# Side-chain substitutions in a minibinder against a dihydroorotate dehydrogenase electron transfer subunit

The target was a Chloroflexota protein containing the iron-sulphur cluster binding domain of a dihydroorotate dehydrogenase electron transfer subunit, with the sequence: MRAATGKIIVIQMENGGSRAAKIACPPRMIPAPGKYILARSPAESDSVVGWLLFPGGIPSPRPSSRQTTPPADSTSNFTAGPIPSTWRPGDSLNLRGPLGHGFRLPKNVRRLALVALGDTASRLLPLIPPALESGADIALFCEAPLHPRTHAPLPSIVEIHSLSDLPEIKSWPDFLALDLPLDALPTLRQTLGLGPHERLPCPAQALVWTPMPCGALADCGVCALPARRGGYKLACKDGPVFDLNDLEW

The starting design was a 67-residue minibinder with the sequence: GLSKLQIHFLELIEHFKGYHAGQLAKLRAKHEAGEISDEEYERDRANLYAAYDEAIDWLRRQVRAWR

Modelled complex:
């Protein structure tokens, strides 16, 4: 686990009403999609656990794309959330991470479905540029308040659909990437239009959101979720991205 | 009767109440030792209770969701 200082450049409202921060930090602190960091203001007490921040939105292109490796002491940025209401632009942050296990999309994905079942689609959006670069067709499924506005930087070739369309097209994707709260798992079959024993038509990975009040120390147990083979997995340590075939749902 | 998953989440609620009480005790000790100001203490205490309320509410939703 790495540590560094970051700085809030700007705070912005995301589709669906959550708040995110653009954070300047060393490149080594930027988590891969579905991984996270812990962030804490230096003004906050050590007894306050850090805020779990996930990368979101479409990453901005780098101005100097010909560089292969940035210098170790360089600064980059990424957009992350959710953030507390007390943070302001210009605030310094103590960062720790990256933590967890992120999305691992196969290189040969041709038809990627991104499915947002919670209060944000933002954490799935970082998957879009690398998938387009690999030649994949992409469809985003989410409720209307989360639909990107026409002025958002979502590439126009990404199709946007409501969640109600999922049962009609369940055979179209060759990969599913989902973002959902744990309490959406018991009804996931209905959402996908799967019968009680019907298997997924393709590989699927899910970012399963849970609160982590211990600050991802695997200490409080709040992030525990049911494993398919019995017992539990901890979203903070074993996830938060899981192969859906490894979970009870 | 309650399912094994419902019992699991109910047990997590009780465990987390103990965890939260421990975090409050640590914060109070720092305040009493003068390591943080009255304003820092009240802000951090409010944050701990907000996180507690959110986690407890979330765990109760899991008890209802995982029949």
């Amino acid at each position: 686990m790495r540590a560094a200082t970051g700085k809030i450049i700007v705070i912005q409202m995301e589709n669906g009403g959550s708040r995110a921060a653009k954070i300047a930090c060393p490149p080594r602190m930027i988590p891969a999609p579905g991984k996270y960091i812990l962030a804490r203001s230096p003004a906050e007490s050590d007894s306050v656990v850090g805020w779990l921040l996930f990368p979101g939105g479409i990453p901005s292109p780098r101005p100097s794309s010909r560089q292969t490796t940035p210098p170790a002491d360089s600064t980059s940025n990424f957009t992350a959330g959710p953030i507390p209401s007390t943070w302001r632009p210009g605030d310094s942050l103590n960062l720790r991470g990256p933590l967890g296990h992120g999305f691992r999309l196969p290189k040969n994905v041709r038809r990627l479905a991104l499915v947002a079942l919670g209060d944000t689609a933002s954490r799935l959006l970082p998957l879009i540029p690398p998938a387009l670069e690999s030649g994949a067709d992409i469809a985003l499924f989410c409720e209307a308040p989360l639909h990107p506005r026409t002025h958002a930087p979502l590439p126009s070739i990404v199709e946007i659909h409501s969640l109600s369309d999922l049962p009609e097209i369940k055979s179209w994707p060759d990969f599913l990437a989902l973002d959902l709260p744990l309490d959406a798992l018991p009804t996931l079959r209905q959402t996908l239009g799967l019968g009680p024993h019907e298997r997924l038509p393709c590989p699927a990975q899910a970012l399963v959101w849970t609160p982590m009040p211990c600050g991802a120390l695997a200490d409080c147990g709040v992030c525990a979720l049911p494993a398919r083979r019995g017992g539990y997995k901890l979203a903070c340590k074993d996830g938060p991205v899981f192969d859906l075939n490894d979970l009870e749902w | 009767g309650l399912s094994k998953l419902q019992i699991h989440f109910l047990e997590l609620i009780e465990h987390f109440k103990g965890y939260h009480a421990g975090q409050l005790a640590k914060l109070r000790a720092k305040h009493e030792a003068g390591e943080i100001s009255d304003e820092e203490y009240e802000r951090d205490r409010a944050n701990l209770y907000a996180a507690y309320d959110e986690a407890i509410d979330w765990l109760r939703r899991q008890v209802r969701a995982w029949r």

The site was built largely from target loops. Pro211, Pro213, Cys220 and Val222 formed a mostly nonpolar centre, adjoined by a flank bearing Leu182, Asp183, Pro226 and Tyr232, while a more polar loop ran from Pro42 to Val48. The binder presented two helices to this surface. Each round ranked a variant against the baseline, the best design up to that point. All structures and effects described here were computed, and none was measured.

## The central patch and the Pro226 flank

Once Trp58Ile was introduced into the binder's second helix, the predicted interaction remained about as strong as before. Tryptophan had rested against target Leu182, Thr210, Pro211 and Val222, whereas isoleucine reached only Pro211. The binder shifted and made new contacts elsewhere, including one between its Leu12 and target Tyr232, which may have offset the loss. Trp58 was retained.

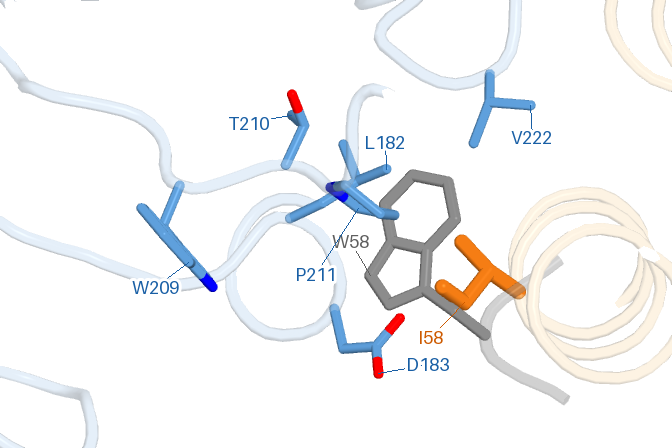
Trp58Ile near target Leu182, Thr210, Pro211 and Val222, with the old side chain in gray, the new one in orange and target residues in blue. Only one of the repeated predictions is pictured each time, with dashes for its possible hydrogen bonds; the discussion ignores those that don't recur across predictions.

The next round evaluated Phe16Thr/Arg61Asn, and the variant was predicted to bind more loosely than the baseline. Phe16, in the first helix, had covered target Pro213, Cys220 and Val222, and Arg61, in the second, had formed a salt bridge with target Asp183. The variant could not be placed reliably on the target, so the loss of aromatic packing, of charge pairing or of both could have been responsible.

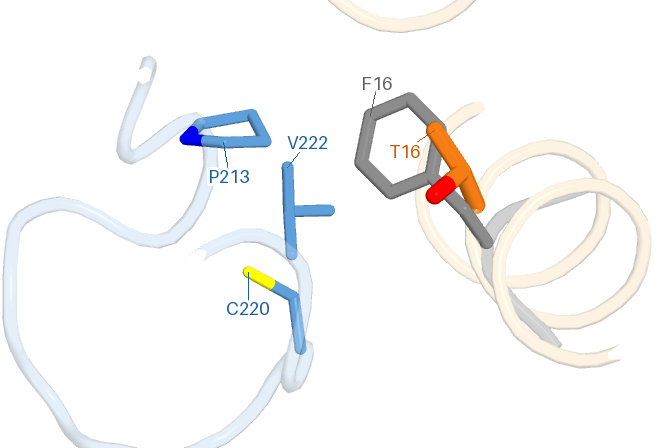
Phe16Thr beside target Pro213, Cys220 and Val222.

Following Leu5His, predicted binding was greatly enhanced, and the variant became the baseline. Near the start of the first helix, leucine had only grazed target Pro226. Histidine packed against Pro226 and Glu248 and hydrogen-bonded to Tyr232 of the target, suggesting that a ring with polar nitrogens suited this mixed surface. The gain came even though the salt bridge from binder Arg61 was lost in this model.

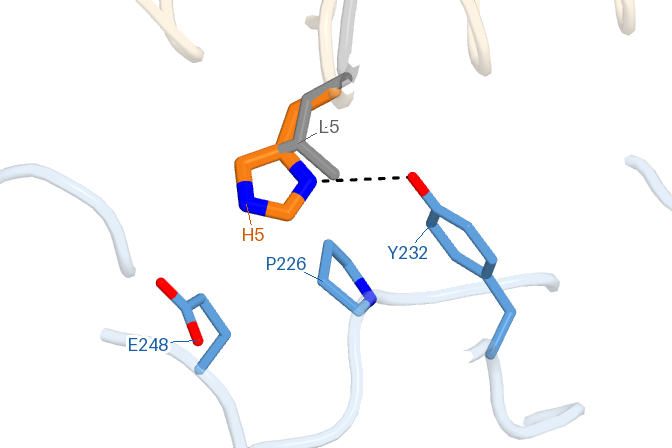
Leu5His with target Pro226, Tyr232 and Glu248.

With Phe9Gly/Arg61Phe in place, the modelled interaction weakened sharply, and no dependable binding arrangement emerged. Binder Phe9 had lain against target Leu182, while Arg61 now only brushed target Asp183. Glycine removes the side chain and tends to destabilize helices, making it a plausible cause, although its effect was not separated from that of Arg61Phe.

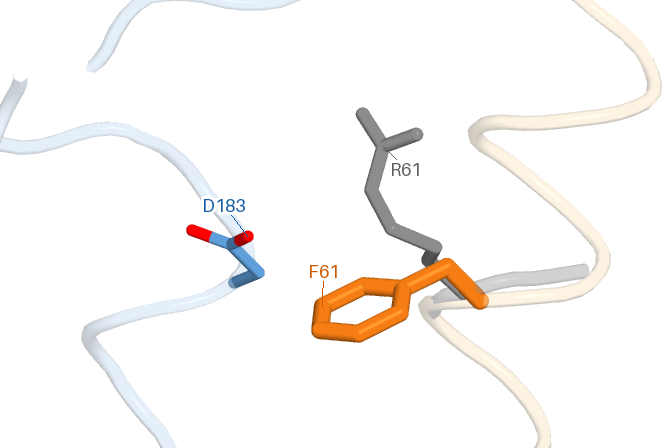
Arg61Phe opposite target Asp183.

The pair evaluated next was Trp58His/Leu59Phe, which gave a tighter predicted binder than the baseline. His58 preserved the packing against target Leu182, Thr210 and Pro211 and added a hydrogen bond to the backbone of Val222. Phe59 leaned on that same valine, as leucine had. Binder Glu54 and Ala55 also came into contact with target Pro211 and Val222, respectively, as though the smaller ring let the helix settle closer. Both substitutions were carried forward.

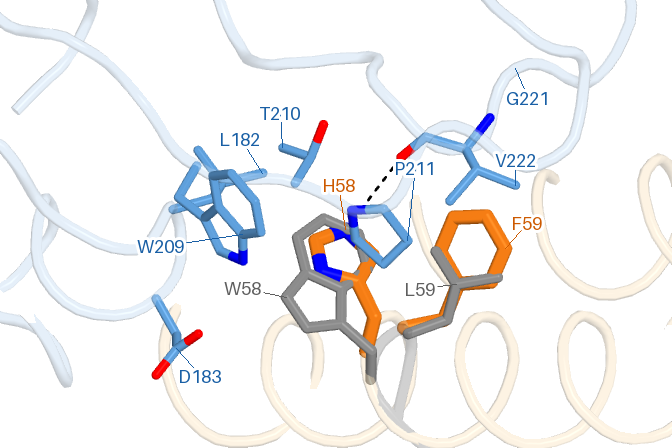
Trp58His/Leu59Phe among target Leu182, Thr210, Pro211 and Val222.

## The edge at target Asp183

After Lys30Tyr/Ala65Glu, predicted binding was reduced. Lys30, late in the first helix, had lightly touched target Asp46 and Ser47, and tyrosine found no lasting partner. Glu65, at the end of the second helix, lay against target Asp183 just as alanine had. Repulsion between the two carboxylates was a reasonable explanation, but the tyrosine could also have contributed.

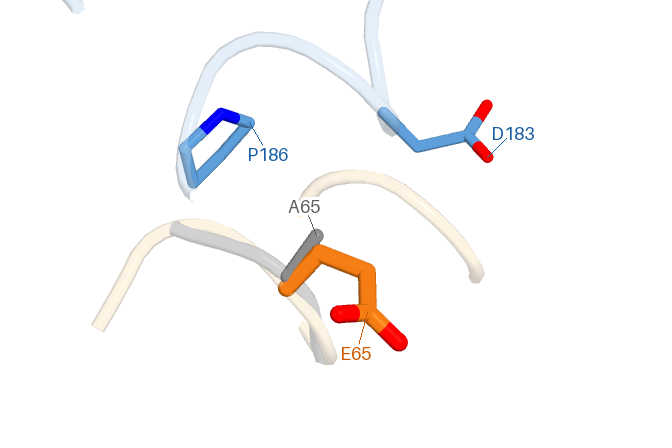
Ala65Glu near target Asp183 and Pro186.

Once Arg61Gln/Ala65Arg was introduced, the computed interaction weakened. In the baseline, Arg61 had regained its salt bridge to target Asp183; glutamine replaced this with a hydrogen bond, and Arg65 bonded to the aspartate's backbone. Hydrogen bonds from binder His5 to target Glu248 and from binder Gln62 to the Asp183 side chain were lost. Moving the positive charge one helical turn apparently failed to reproduce the original network.

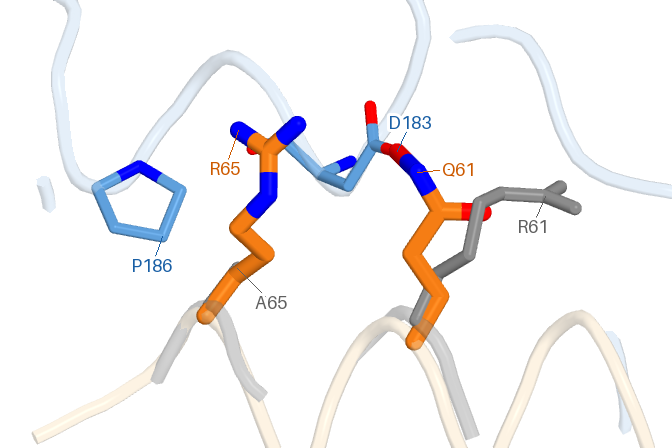
Arg61Gln/Ala65Arg alongside target Asp183 and Pro186.

## The polar loop and the backbone of target Val222

Leu27Ala was evaluated next, and the variant was expected to bind about as tightly as the baseline. Both side chains at this first-helix position only skimmed target Ser47, so shortening it probably removed little of value. Leucine was kept.

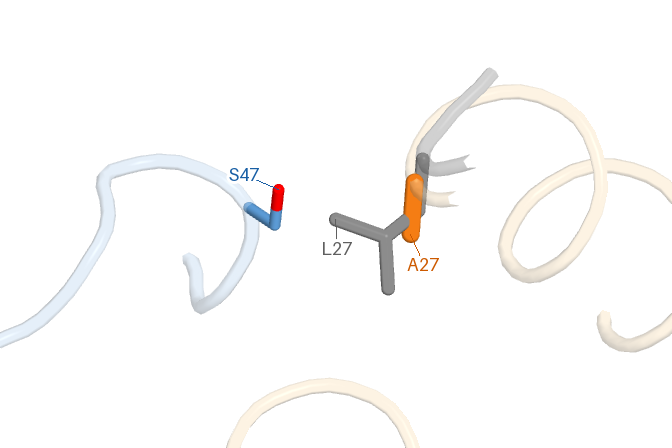
Leu27Ala next to target Ser47.

Following His58Val, predicted binding fell steeply. Valine touched target Pro211 and Val222 but no longer reached Leu182 or Thr210, and its side chain could not hydrogen-bond to the Val222 backbone. Binder Phe9 also lost target Leu182, and binder Gln62 lost its hydrogen bonds to target Asp183. The histidine therefore seemed to support neighbouring contacts as well as its own.

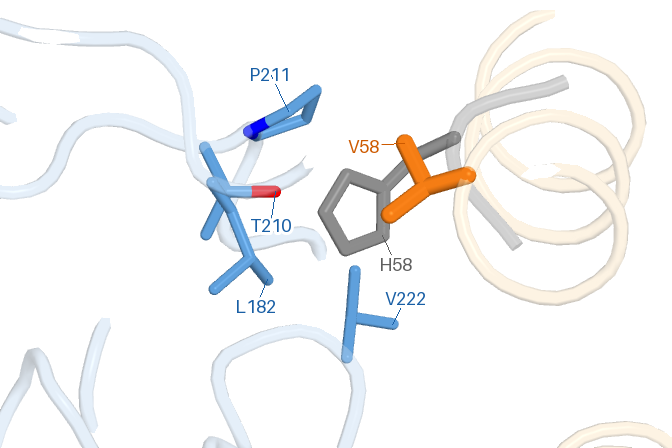
His58Val with target Leu182, Thr210, Pro211 and Val222.

When Glu40Gln was introduced into the second helix, the modelled interaction strengthened, and the substitution joined the baseline. Glutamate had made no persistent contact, whereas glutamine just reached target Pro42, Ala43 and Ser45. Binder Lys30 gained packing against target Ser47, as did binder Arg43 against target Ala43. Removing a negative charge may have eased the approach to a target loop that carries the acidic Glu44 and Asp46.

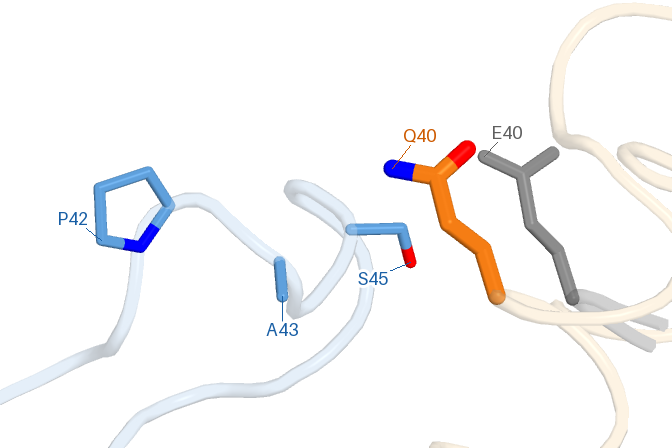
Glu40Gln facing target Pro42, Ala43 and Ser45.

The following round examined Arg43Ile/Asp44Val, whose predicted affinity was close to that of the baseline. Binder Arg43 had hydrogen-bonded to target Thr86, and binder Asp44 to target Ser45. Isoleucine made only glancing contact with target Ala43, while valine lay against target Glu44 and Val48. Either those hydrogen bonds were worth little or the new packing compensated for them. The pair was not adopted.

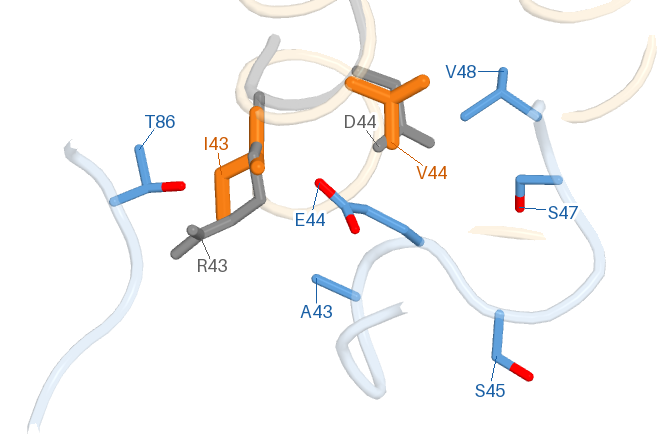
Arg43Ile/Asp44Val with target Ala43, Glu44, Ser45, Val48 and Thr86.

After Leu12Ala/Ile36Val, predicted binding was essentially unaltered, and the baseline stood. Alanine gave up the faint contacts of Leu12 with target Gly221 and Ala224. Val36, in the loop between the binder's helices, sat more firmly against target Ser45 than isoleucine had. These small changes may have been individually negligible or may have cancelled.

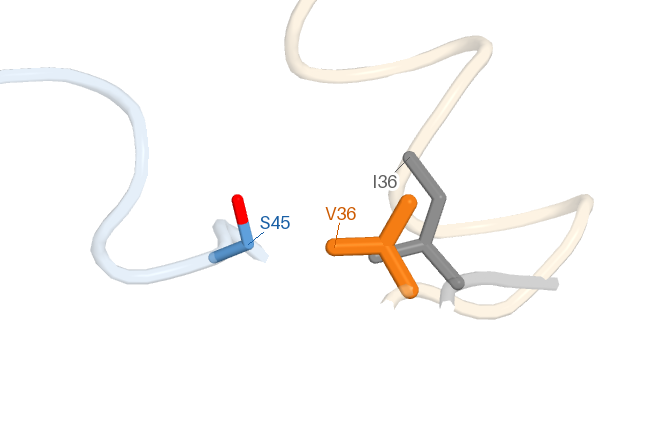
Ile36Val beside target Ser45.

## The central patch and its surroundings

Once Ala55Trp was introduced, the predicted interaction weakened. Alanine had fitted against target Val222, whereas the indole lay on Pro211 and Pro213. Despite some new contacts, the first helix lost the hydrogen bonds from His5 to target Tyr232 and from His15 to the target Asp219 backbone, along with the packing of Phe16 on target Cys220. Bulk on the second helix seemed to have disturbed the seating of the first.

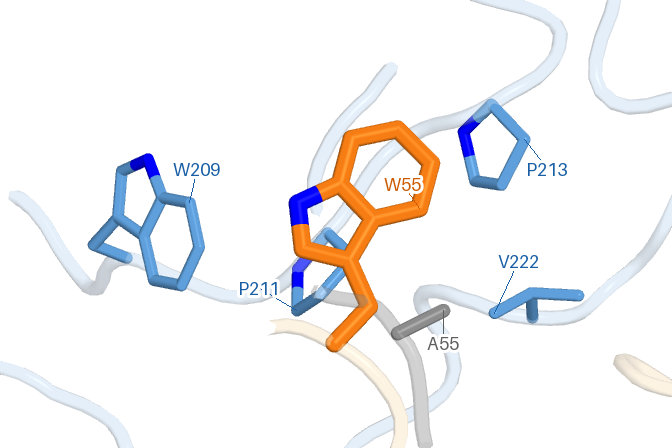
Ala55Trp among target Trp209, Pro211, Pro213 and Val222.

The substitution evaluated next, Leu12Asp, produced a looser predicted binder than the baseline. Like leucine, aspartate scarcely met target Gly221 and Ala224, so the local contacts did not explain the result, although binder Gln62 lost a hydrogen bond to target Asp183. Since alanine had been tolerated here as part of a pair, the added charge was a likelier cause than the loss of leucine.

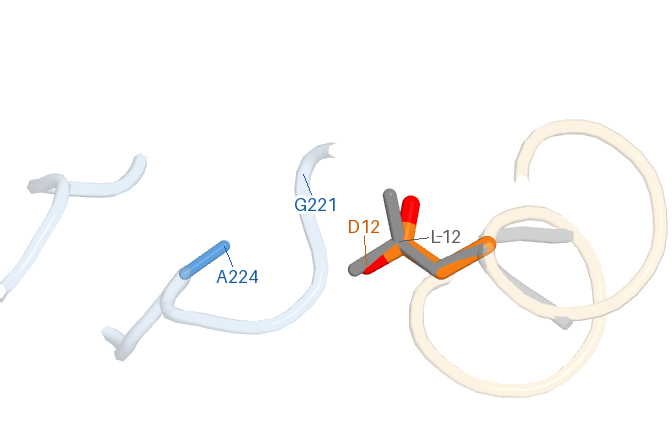
Leu12Asp near target Gly221 and Ala224.

Following Arg43Leu, computed binding was about the same, and arginine was retained. Leucine kept neither the packing on target Ala43 nor the hydrogen bond to target Thr86, and binder Asp44 lost its bond to the target Ser45 backbone. Together with the earlier isoleucine variant, this suggested that these polar contacts added little, perhaps because water could replace them.

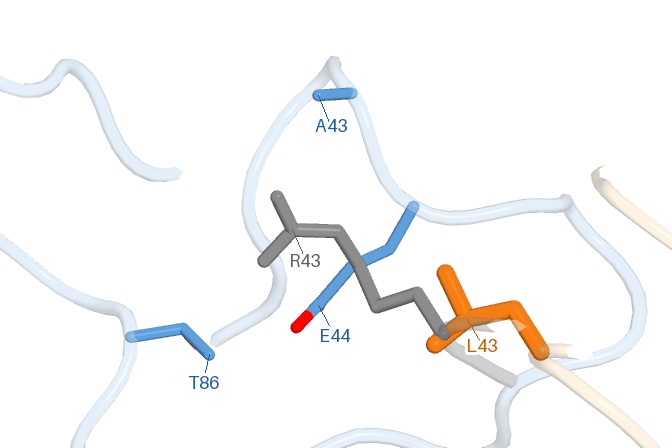
Arg43Leu with target Ala43, Glu44 and Thr86.

With Trp66Phe introduced near the binder's C terminus, the modelled interaction weakened. Tryptophan had spanned target Leu182, Leu185, Pro186, Pro226 and Glu248, and phenylalanine fell short of Leu185 and Glu248. Binder Gln62 also lost a hydrogen bond to target Asp183. This broad surface appeared to need the full reach of the indole.

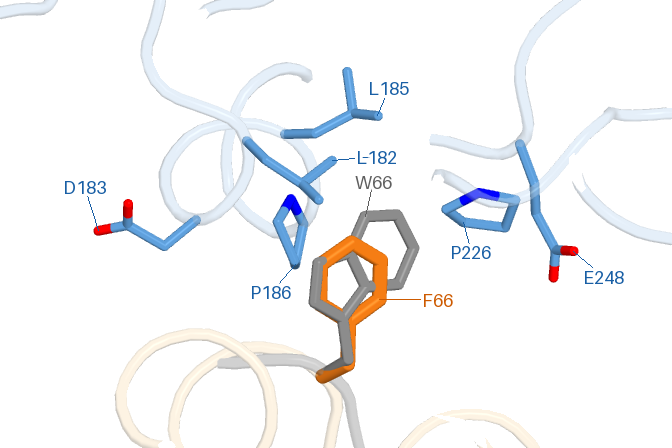
Trp66Phe amid target Leu182, Leu185, Pro186, Pro226 and Glu248.

Phe59Gln was then evaluated, and the variant was predicted to bind about as tightly as the baseline, which was kept. Glutamine made only marginal contact with target Val222, but new interactions appeared elsewhere, including a salt bridge from binder Lys30 to target Asp46. The aromatic ring thus seemed dispensable, which pointed indirectly to histidine as the main contributor in Trp58His/Leu59Phe.

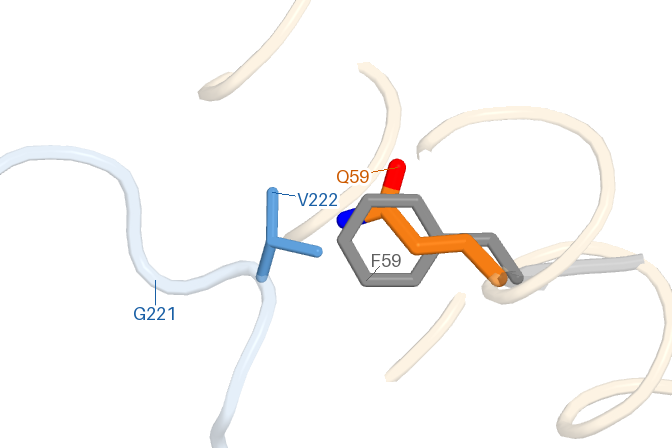
Phe59Gln beside target Gly221 and Val222.

Following His58Tyr, predicted binding was greatly reduced. Tyrosine covered target Leu182, Thr210, Pro211 and Val222, as tryptophan once had, but lacked the hydrogen bond to the Val222 backbone. Binder Glu54 and Ala55 lost their packing, and binder His15 lost its bond to target Asp219. Aromatic bulk apparently could not replace the compact size and well-placed nitrogen of histidine.

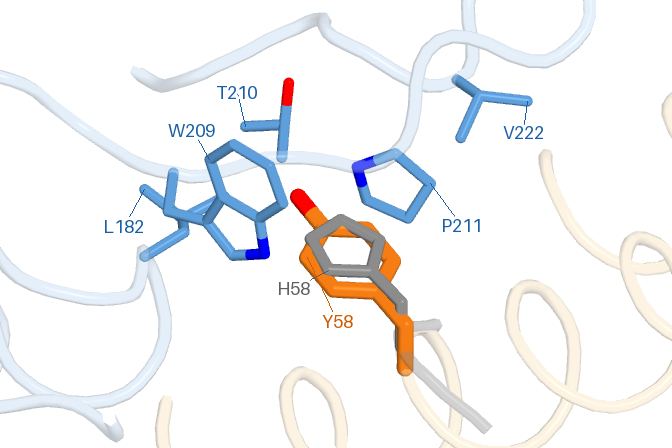
His58Tyr with target Leu182, Thr210, Pro211 and Val222.

## The interface as a whole

The highest-ranked design carried Leu5His/Glu40Gln/Trp58His/Leu59Phe and was predicted to bind far better than the starting design, with a confidently modelled interface. Its sequence was: GLSKHQIHFLELIEHFKGYHAGQLAKLRAKHEAGEISDEQYERDRANLYAAYDEAIDHFRRQVRAWR

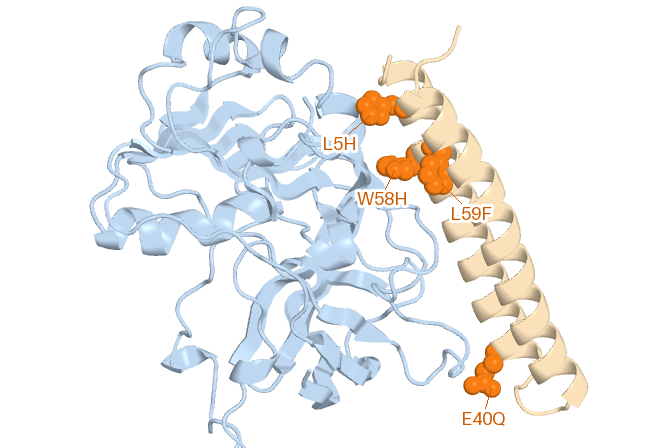
The whole final complex, with the target in pale blue, the binder in pale orange and side chains that differ from the start as orange spheres.

The predictions favored histidines that combined packing with hydrogen bonding, at binder position 5 against target Pro226, Tyr232 and Glu248, and at position 58 against target Leu182, Thr210, Pro211 and the Val222 backbone. They also preferred a broad tryptophan at 66, a small alanine at 55 and a neutral glutamine at 40, facing the target's acidic loop. Binder Phe9, Phe16 and Arg61 appeared worth preserving, although they were changed only in pairs. Binder His15, Tyr19 and Gln62 also lined the interface but were never varied.

Binder positions 27, 43 and 59 tolerated the replacements tried, as did 36 and 44 within pairs. The predictions disfavored valine or tyrosine in place of His58, a bulky ring at 55, a smaller ring at 66, aspartate at 12 and, less certainly, a charged side chain at 65.